# A nanobody against a bacterial four helix bundle protein

Target, a four helix bundle protein from bacteria: MDESSHSPQRIQDRAFEFACRIVKLHEHLCKKGETARRLGNQLLNSGTSIGANLEEAHAGQSRADFIAKCSIALKEARETHFWLRLLAATNQVSADQLKPLTQEAHEIVAILTTIVRKSKGNTEV

Starting nanobody (numbered sequentially along the chain): QLQLVESGGGLVQAGGSMRLSCAASRNINDYMMGWHRQAPGKQRELVAKIIIGYTYYADSVKGRFTISRDNTKNTVYLQMNSLKVEDTAVYYCAAYPYFGPDRYWGQGTQVTVSS

Predicted structure:
């Protein structure tokens, strides 16, 4: 939202902060009931994997490795966005409570989509 | 419910240092904490953010400013070194939950850097 648009954080920093927020949301979901806990476990796995794969991408030794790890991070971000929307749609957490995280997941998807596309060059498929 | 009160602002010469404090009325363990600033005629911008052992700094202040927190005192600090005239602004402390839309703001403290 406003802070994100005014502060050009590196994507890996945004993903780490996002992972911290997902962990705290998971702790909350574990207190709400079995469905919330089970969906929360899926969310935890995908939501923390975004940053983990970006750490590997920055440690990588080749362009191909970077693209591969960023592509995995992108897939995890898309999955995370789905889980957040599902949690809101099923009222496991109110939509208002999830809106900032859901918007951040959407933005992370957009950023990683651009990174992967540009890293592949835009030429042959 | 969470109230934030900034202190430590004032007038300082360029090249000088200043430390801002932000006292919270309640436990801040479960909040991300940050400092923002607003110069005259400009939009409020994020300066620094701290979550557990992780810190973020705007490029304009990196290497000069340090954010820290003392959860036992429910206090967040901003140490500002090598101050520039461009750092002149009202500085606001902010707290926001890890999830959810609420944000809590202090009243702000003026920092004026003279040349």
């Amino acid at each position: 939202m406003d802070e994100s648009s005014h502060s050009p954080q590196r994507i890996q920093d945004r993903a780490f902060e996002f992972a911290c927020r997902i962990v705290k949301l998971h702790e909350h979901l574990c207190k709400k009931g079995e469905t919330a806990r089970r969906l929360g476990n899926q969310l935890l796995n995908s939501g923390t994997s975004i940053g983990a794969n970006l750490e590997e991408a920055h440690a990588g030794q080749s362009r191909a490795d970077f693209i591969a790890k960023c592509s995995i991070a992108l897939k995890e971000a898309r999955e995370t966005h789905f889980w957040l929307r599902l949690l809101a749609a099923t009222n496991q957490v109110s939509a208002d409570q999830l809106k900032p995280l859901t918007q951040e997941a959407h933005e992370i998807v957009a950023i990683l989509t651009t990174i992967v596309r540009k890293s592949k060059g835009n030429t042959e498929v | 419910q969470l109230q934030l009160v900034e202190s430590g602002g004032g007038l300082v010469q360029a090249g000088g240092s200043m430390r801002l404090s932000c006292a919270a009325s309640r436990n801040i363990n479960d909040y991300m904490m940050g400092w923002h600033r607003q110069a005259p005629g400009k939009q409020r911008e994020l300066v620094a953010k701290i979550i557990i052992g992780y810190t973020y700094y705007a490029d304009s202040v990196k290497g000069r400013f340090t954010i820290s927190r003392d959860n036992t005192k429910n206090t967040v600090y901003l140490q500002m070194n090598s101050l520039k005239v461009e750092d002149t602004a009202v500085y606001y402390c902010a707290a926001y939950p890890y999830f959810g839309p609420d944000r809590y703001w202090g009243q702000g403290t003026q920092v004026t850097v003279s040349s």

Every structure and outcome here reflects how a prediction model sees the interface, and none is a laboratory measurement.

## CDR3 and its neighboring loops

Round 1 combines M32N in CDR1, Y54I in CDR2 and F99L in CDR3, and the calculation strongly disfavors the set. In the starting binder, M32 rests against target E17 and R21, Y54 lies on target F16 and hydrogen bonds to D13, and F99 covers target K24, L25 and H28. The variant has no reliable placement on the target. Weakening all these patches at once may be too much, but no single edit can be blamed.

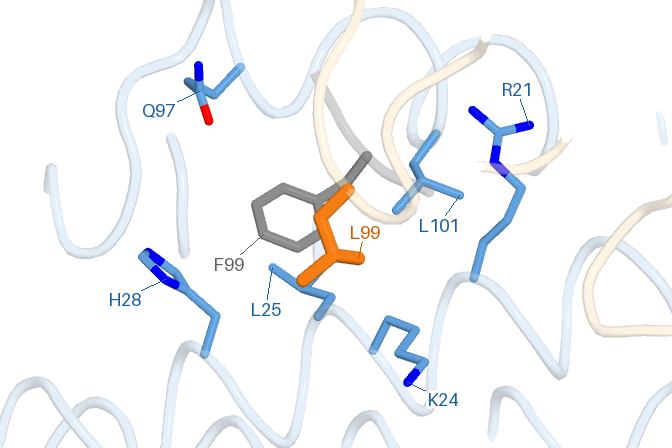
F99L with the variant laid onto the earlier pose, showing the old side chain in gray, the new one in orange and target residues, including K24, L25 and H28, in blue. These views use one predicted model apiece and draw its polar contacts as dashes; the description keeps to bonds found in a majority of the models.

Round 2 makes F99L alone in the starting design, and predicted affinity decreases. Leucine still meets target L25 and H28 but loses K24, and the binder shifts, bringing its R103 against target D2. The broad phenyl ring seems to cover this stretch of helix better than a smaller, branched side chain.

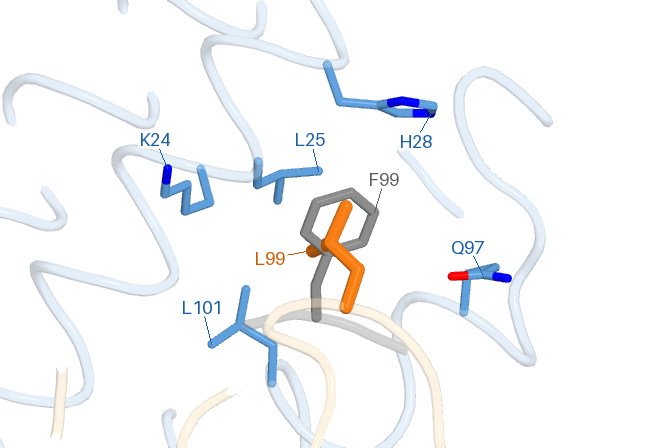
F99L beside target K24, L25 and H28.

In round 3, P101F in CDR3 is disfavored by the calculation. The proline sits against target D96 and Q97, whereas phenylalanine meets target P100 in a shifted pose. The larger ring may fit poorly in the proline's place, or the loop may miss proline's rigidity.

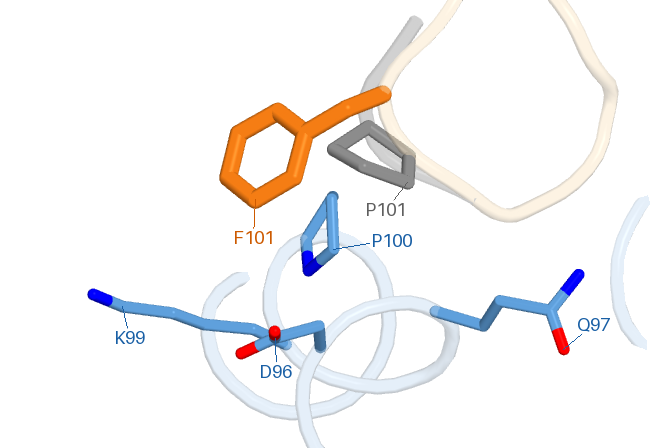
P101F with target D96, Q97, K99 and P100.

Round 4 tries F99N, and predicted affinity decreases sharply. The model can no longer place the binder with confidence. A small polar amide is probably a poor partner for target L25 and the hydrocarbon part of K24, which would explain why it fares worse than leucine, a side chain that is at least nonpolar.

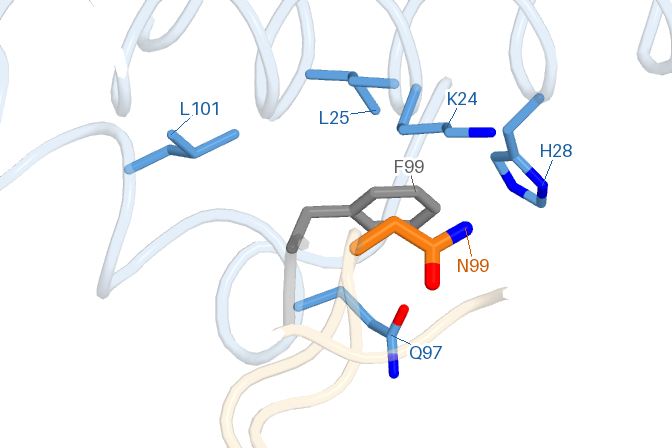
F99N near target K24, L25 and H28, with the variant laid onto the earlier pose.

With P97A in CDR3, round 5 increases predicted affinity, and this variant becomes the current lead. The proline has no consistent contact with the target, and alanine only grazes target R21. Meanwhile, binder Y98 loses its contact with target C20, and binder P101 its contact with target D96. These contacts do not explain the gain, though removing proline's backbone constraint may let the loop settle more comfortably.

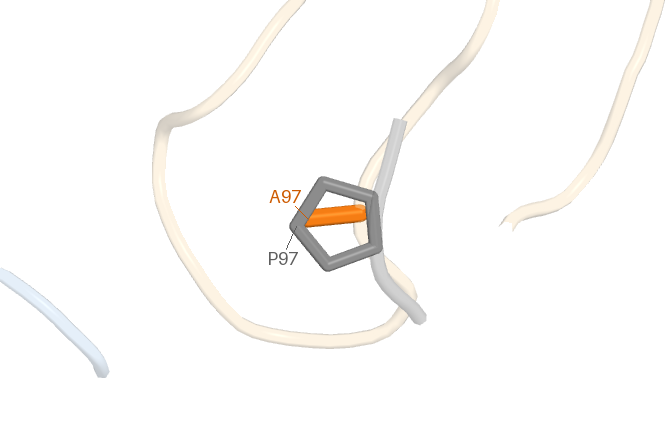
P97A, with no target residue close enough to be drawn.

## CDR2 along the target helix

Round 6 introduces Y54L, which the calculation disfavors relative to the current lead. Both side chains lie against target F16. Elsewhere, binder I52 reaches target C20 and binder F99 reaches target L101, while binder K49 loses its packing against target E17. An aromatic ring may suit F16 better, and leucine cannot offer the hydrogen bond to target D13 seen in the starting design.

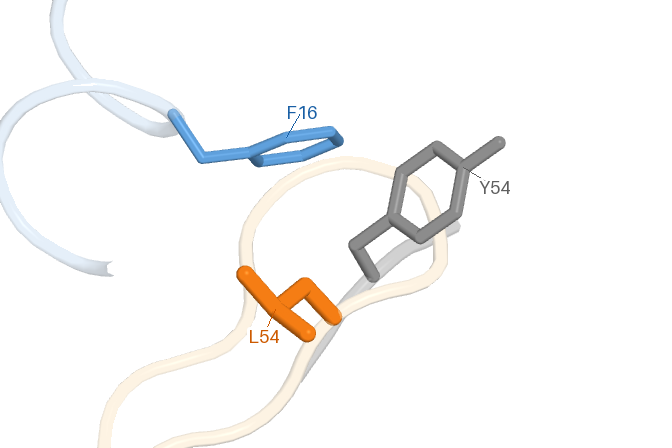
Y54L next to target F16.

The edit in round 7 is I52M, and the calculation favors it. Isoleucine only brushes target K24, while methionine settles against both C20 and K24. Its longer, flexible chain plausibly reaches a nonpolar patch formed by the cysteine and the lysine's stem. Binder R103 also gains contact with target E3, and binder K49 loses its packing against target E17. The current lead now carries I52M and P97A.

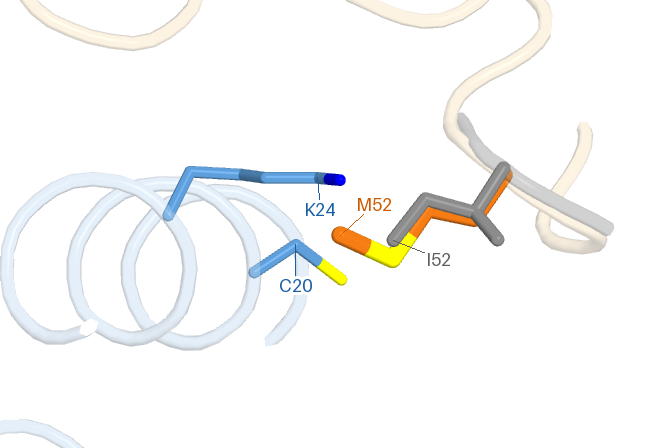
I52M with target C20 and K24.

## The far end of CDR2 and the length of CDR3

Round 8 makes Y96Q in CDR3, and predicted affinity stays about the same. A glancing contact with target E3 gives way to an equally light one with target R21, and binder R103 no longer rests against E3. Neither side chain at position 96 appears to contribute much, and the current lead is retained.

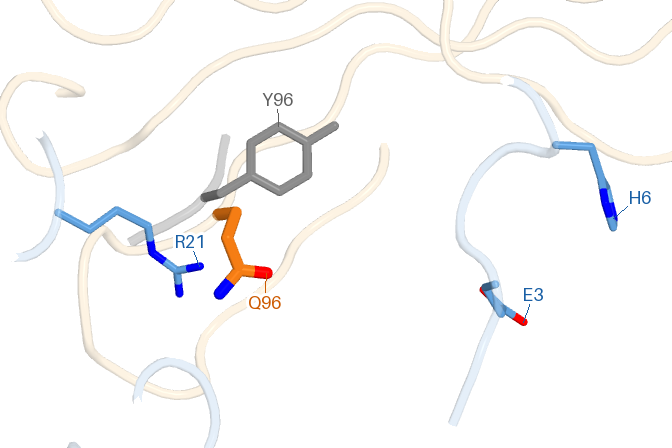
Y96Q among target E3, H6 and R21.

Y56F, in round 9, leaves the calculation essentially indifferent. Without its hydroxyl, this CDR2 ring contacts target D13 instead of Q9. Framework residue L46 of the binder picks up target Q9, while binder R103 loses its packing with target E3. The hydroxyl looks dispensable, but the edit is not adopted in this round.

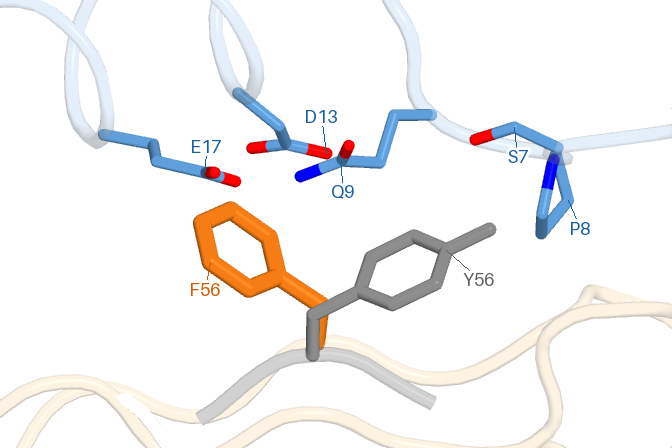
Y56F near target P8, Q9 and D13.

Round 10 tests Y98F in CDR3, with no appreciable change in predicted affinity. Phenylalanine lies against target R21 and K24 just as tyrosine does, and the hydrogen bond to R21 survives because it uses the binder's backbone. Only the packing of binder R103 against target E3 drops out. The ring, rather than its hydroxyl, seems to do the work, and the current lead keeps its tyrosine.

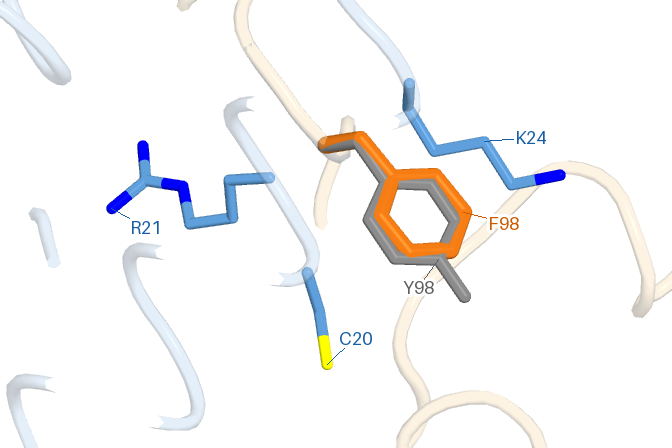
Y98F with target C20, R21 and K24.

In round 11, Y56L is neither favored nor disfavored, and is set aside. Like phenylalanine, leucine trades target Q9 for D13. Binder R44 gains a backbone hydrogen bond with target H6, and binder R103 again loses its packing with target E3. Position 56 apparently does not require an aromatic ring.

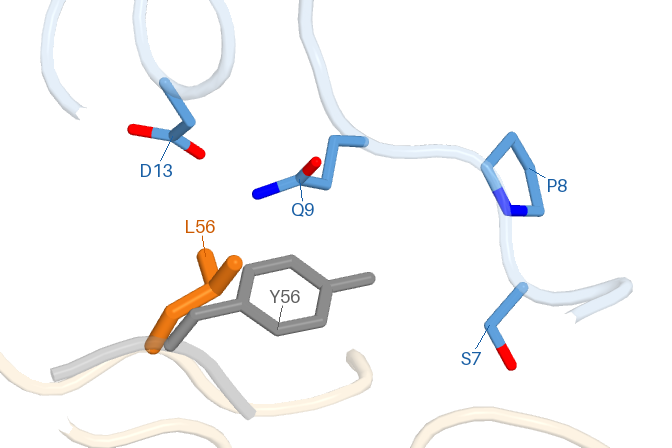
Y56L beside target S7, P8, Q9 and D13.

Round 12 puts G100F into CDR3, and predicted affinity decreases steeply. Glycine only skims target Q97 and P100. Phenylalanine makes fuller contact with Q97, and binder P101 gains target P100, while binder R103 loses its packing with target E3. The contacts do not account for so large a loss. The loop may depend on a backbone shape that glycine adopts easily and a bulky residue does not.

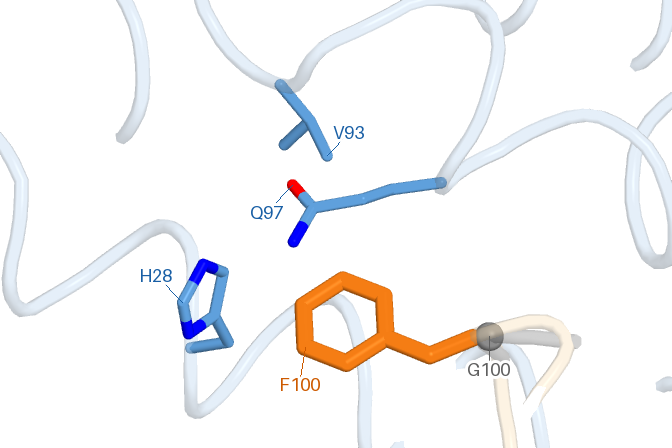
G100F with target H28, V93 and Q97.

Round 13 makes R103G in CDR3, and predicted affinity holds roughly level. Arginine lies against target E3 and forms a salt bridge with it, whereas glycine has no lasting contact. An ion pair so near the target's N-terminus, where the chain is probably mobile and exposed to water, seems to be worth little. The current lead is unchanged.

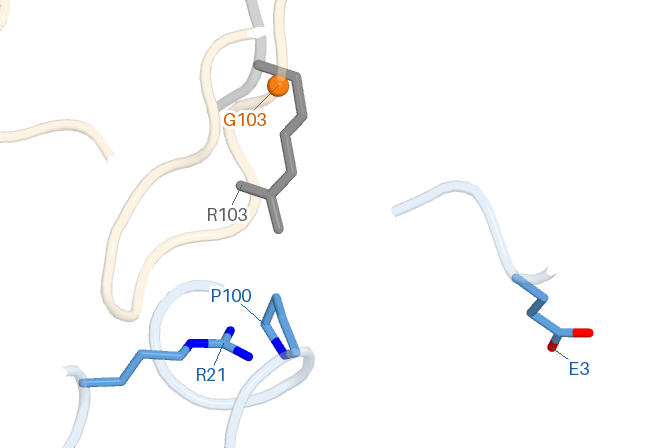
R103G with target E3, R21 and P100.

## CDR2 and CDR3 together

Round 14 combines Y54R, P101V and R103H, a set disfavored by the calculation. Arginine at 54 stays on target F16 and replaces the hydrogen bond to D13 with a salt bridge, but it also brings positive charge close to target R10. Valine at 101 meets target P100 instead of Q97, and histidine at 103 gives up target E3. Binder D30 gains a salt bridge with target K24. Repulsion from R10 or loss of the proline could contribute, but their effects cannot be separated.

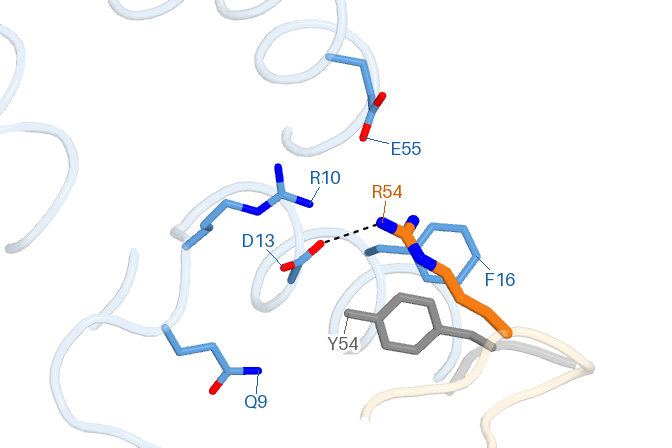
Y54R near target R10, D13 and F16.

In round 15, I51N, Y96R and Y98E together decrease predicted affinity by a wide margin. The binder adopts a different pose. Its I51 had rested on target E17 and C20, but asparagine merely brushes target R21. Position 96 exchanges a faint contact with target E3 for one with Q97. Glutamate at 98 forms a salt bridge with target R21 and a backbone hydrogen bond to Q97, but the ring's packing against R21 and K24 is gone. The new polar contacts apparently fail to replace the lost nonpolar ones.

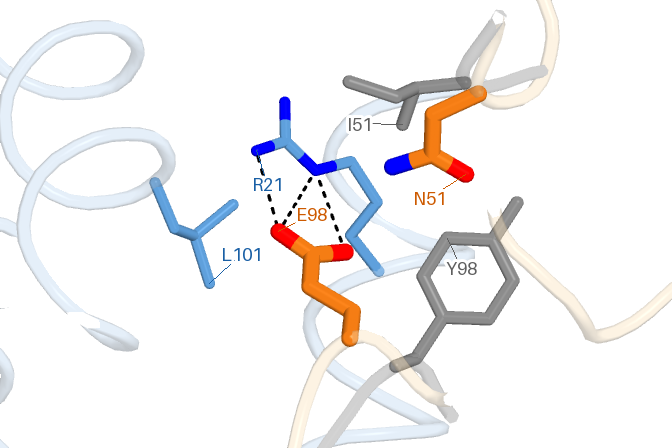
Y98E and I51N with target R21 and L101, with the old binder laid onto the new pose.

Round 16 brings together Y56F, Y96Q and R103Y, and predicted affinity increases, so all three enter the current lead. Where binder Y56 met only target Q9, F56 spans P8, Q9 and D13. Binder Q96 lightly touches target E17 and R21 instead of E3, and Y103 gives up the salt bridge to E3 without finding a steady partner. In the binder's framework, R44 and L46 form backbone-to-backbone hydrogen bonds with target H6, and L46 rests against target S7. Better seating of this N-terminal loop may explain the gain. Y56F and Y96Q are each neutral alone and R103Y is untested alone, so the credit belongs to the combination.

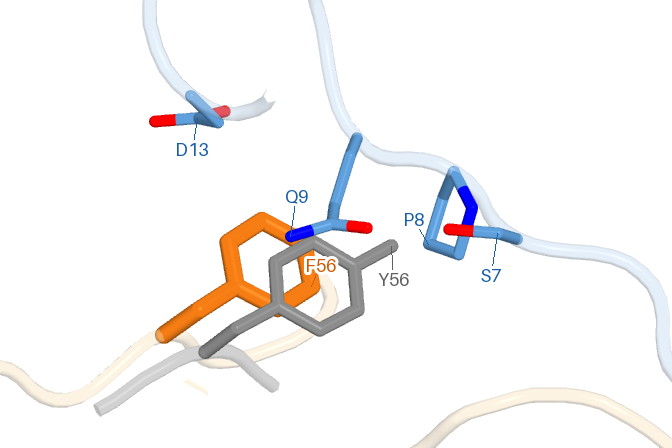
Y56F with target S7, P8, Q9 and D13.

Round 17 applies Y54M, Y98Q and F99Q, and the result is heavily disfavored by the calculation. No dependable pose emerges. The edits remove the rings that lie on target F16, on R21 and K24, and on K24, L25 and H28. The loss is consistent with the other nonaromatic replacements at binder positions 54 and 99, although each edit's share is unknown.

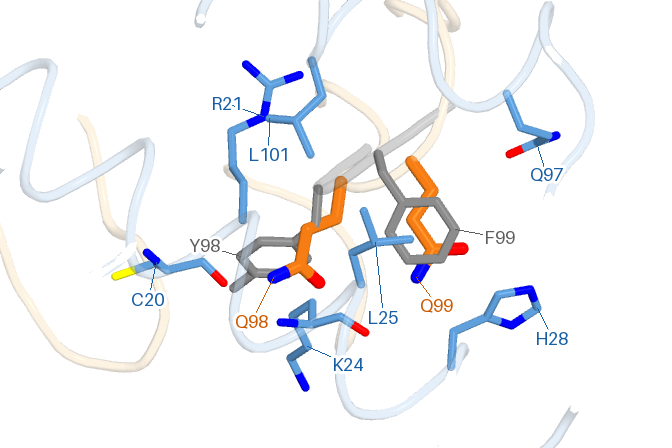
F99Q and Y98Q near target R21, K24, L25 and H28, with the variant laid onto the earlier pose.

## The interface as a whole

The best design overall comes from round 16. It carries I52M, Y56F, Y96Q, P97A and R103Y, and the calculation strongly favors it over the start, with a confidently predicted interface.

Final sequence: QLQLVESGGGLVQAGGSMRLSCAASRNINDYMMGWHRQAPGKQRELVAKIIMGYTFYADSVKGRFTISRDNTKNTVYLQMNSLKVEDTAVYYCAAQAYFGPDYYWGQGTQVTVSS

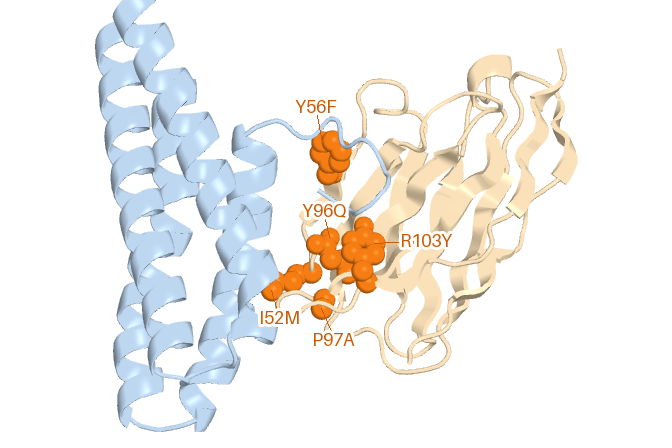
The whole final complex, with the target in pale blue, the binder in pale orange and the side chains that differ from the start as orange spheres.

The predictions favor a binder that covers the target helix from D13 to H28 with aromatic and other nonpolar side chains. They prefer phenylalanine at binder position 99, against target K24, L25 and H28, and tyrosine at 54, beside target F16 and D13. Either ring serves at 98, over target R21 and K24. Methionine is favored at 52, where it reaches target C20 and K24. Binder M32 and I51 add packing and binder K49 pairs with target E17, though none of these is tested alone.

Within CDR3, the calculation favors alanine over proline at 97, and keeping G100 and P101. Binder positions 56, 96 and 103 are more tolerant. F56, Q96 and Y103 are favored as a set, in a model where the framework lies along target S5 to Q9.

The predictions argue against smaller or polar residues at binder position 99, loss of the ring at 54, a bulky ring at 100 or 101, and replacing several packing residues with polar ones at once. Added salt bridges do not rescue the variants that make them, so modelled affinity appears to depend more on nonpolar fit and loop shape than on extra charge pairs.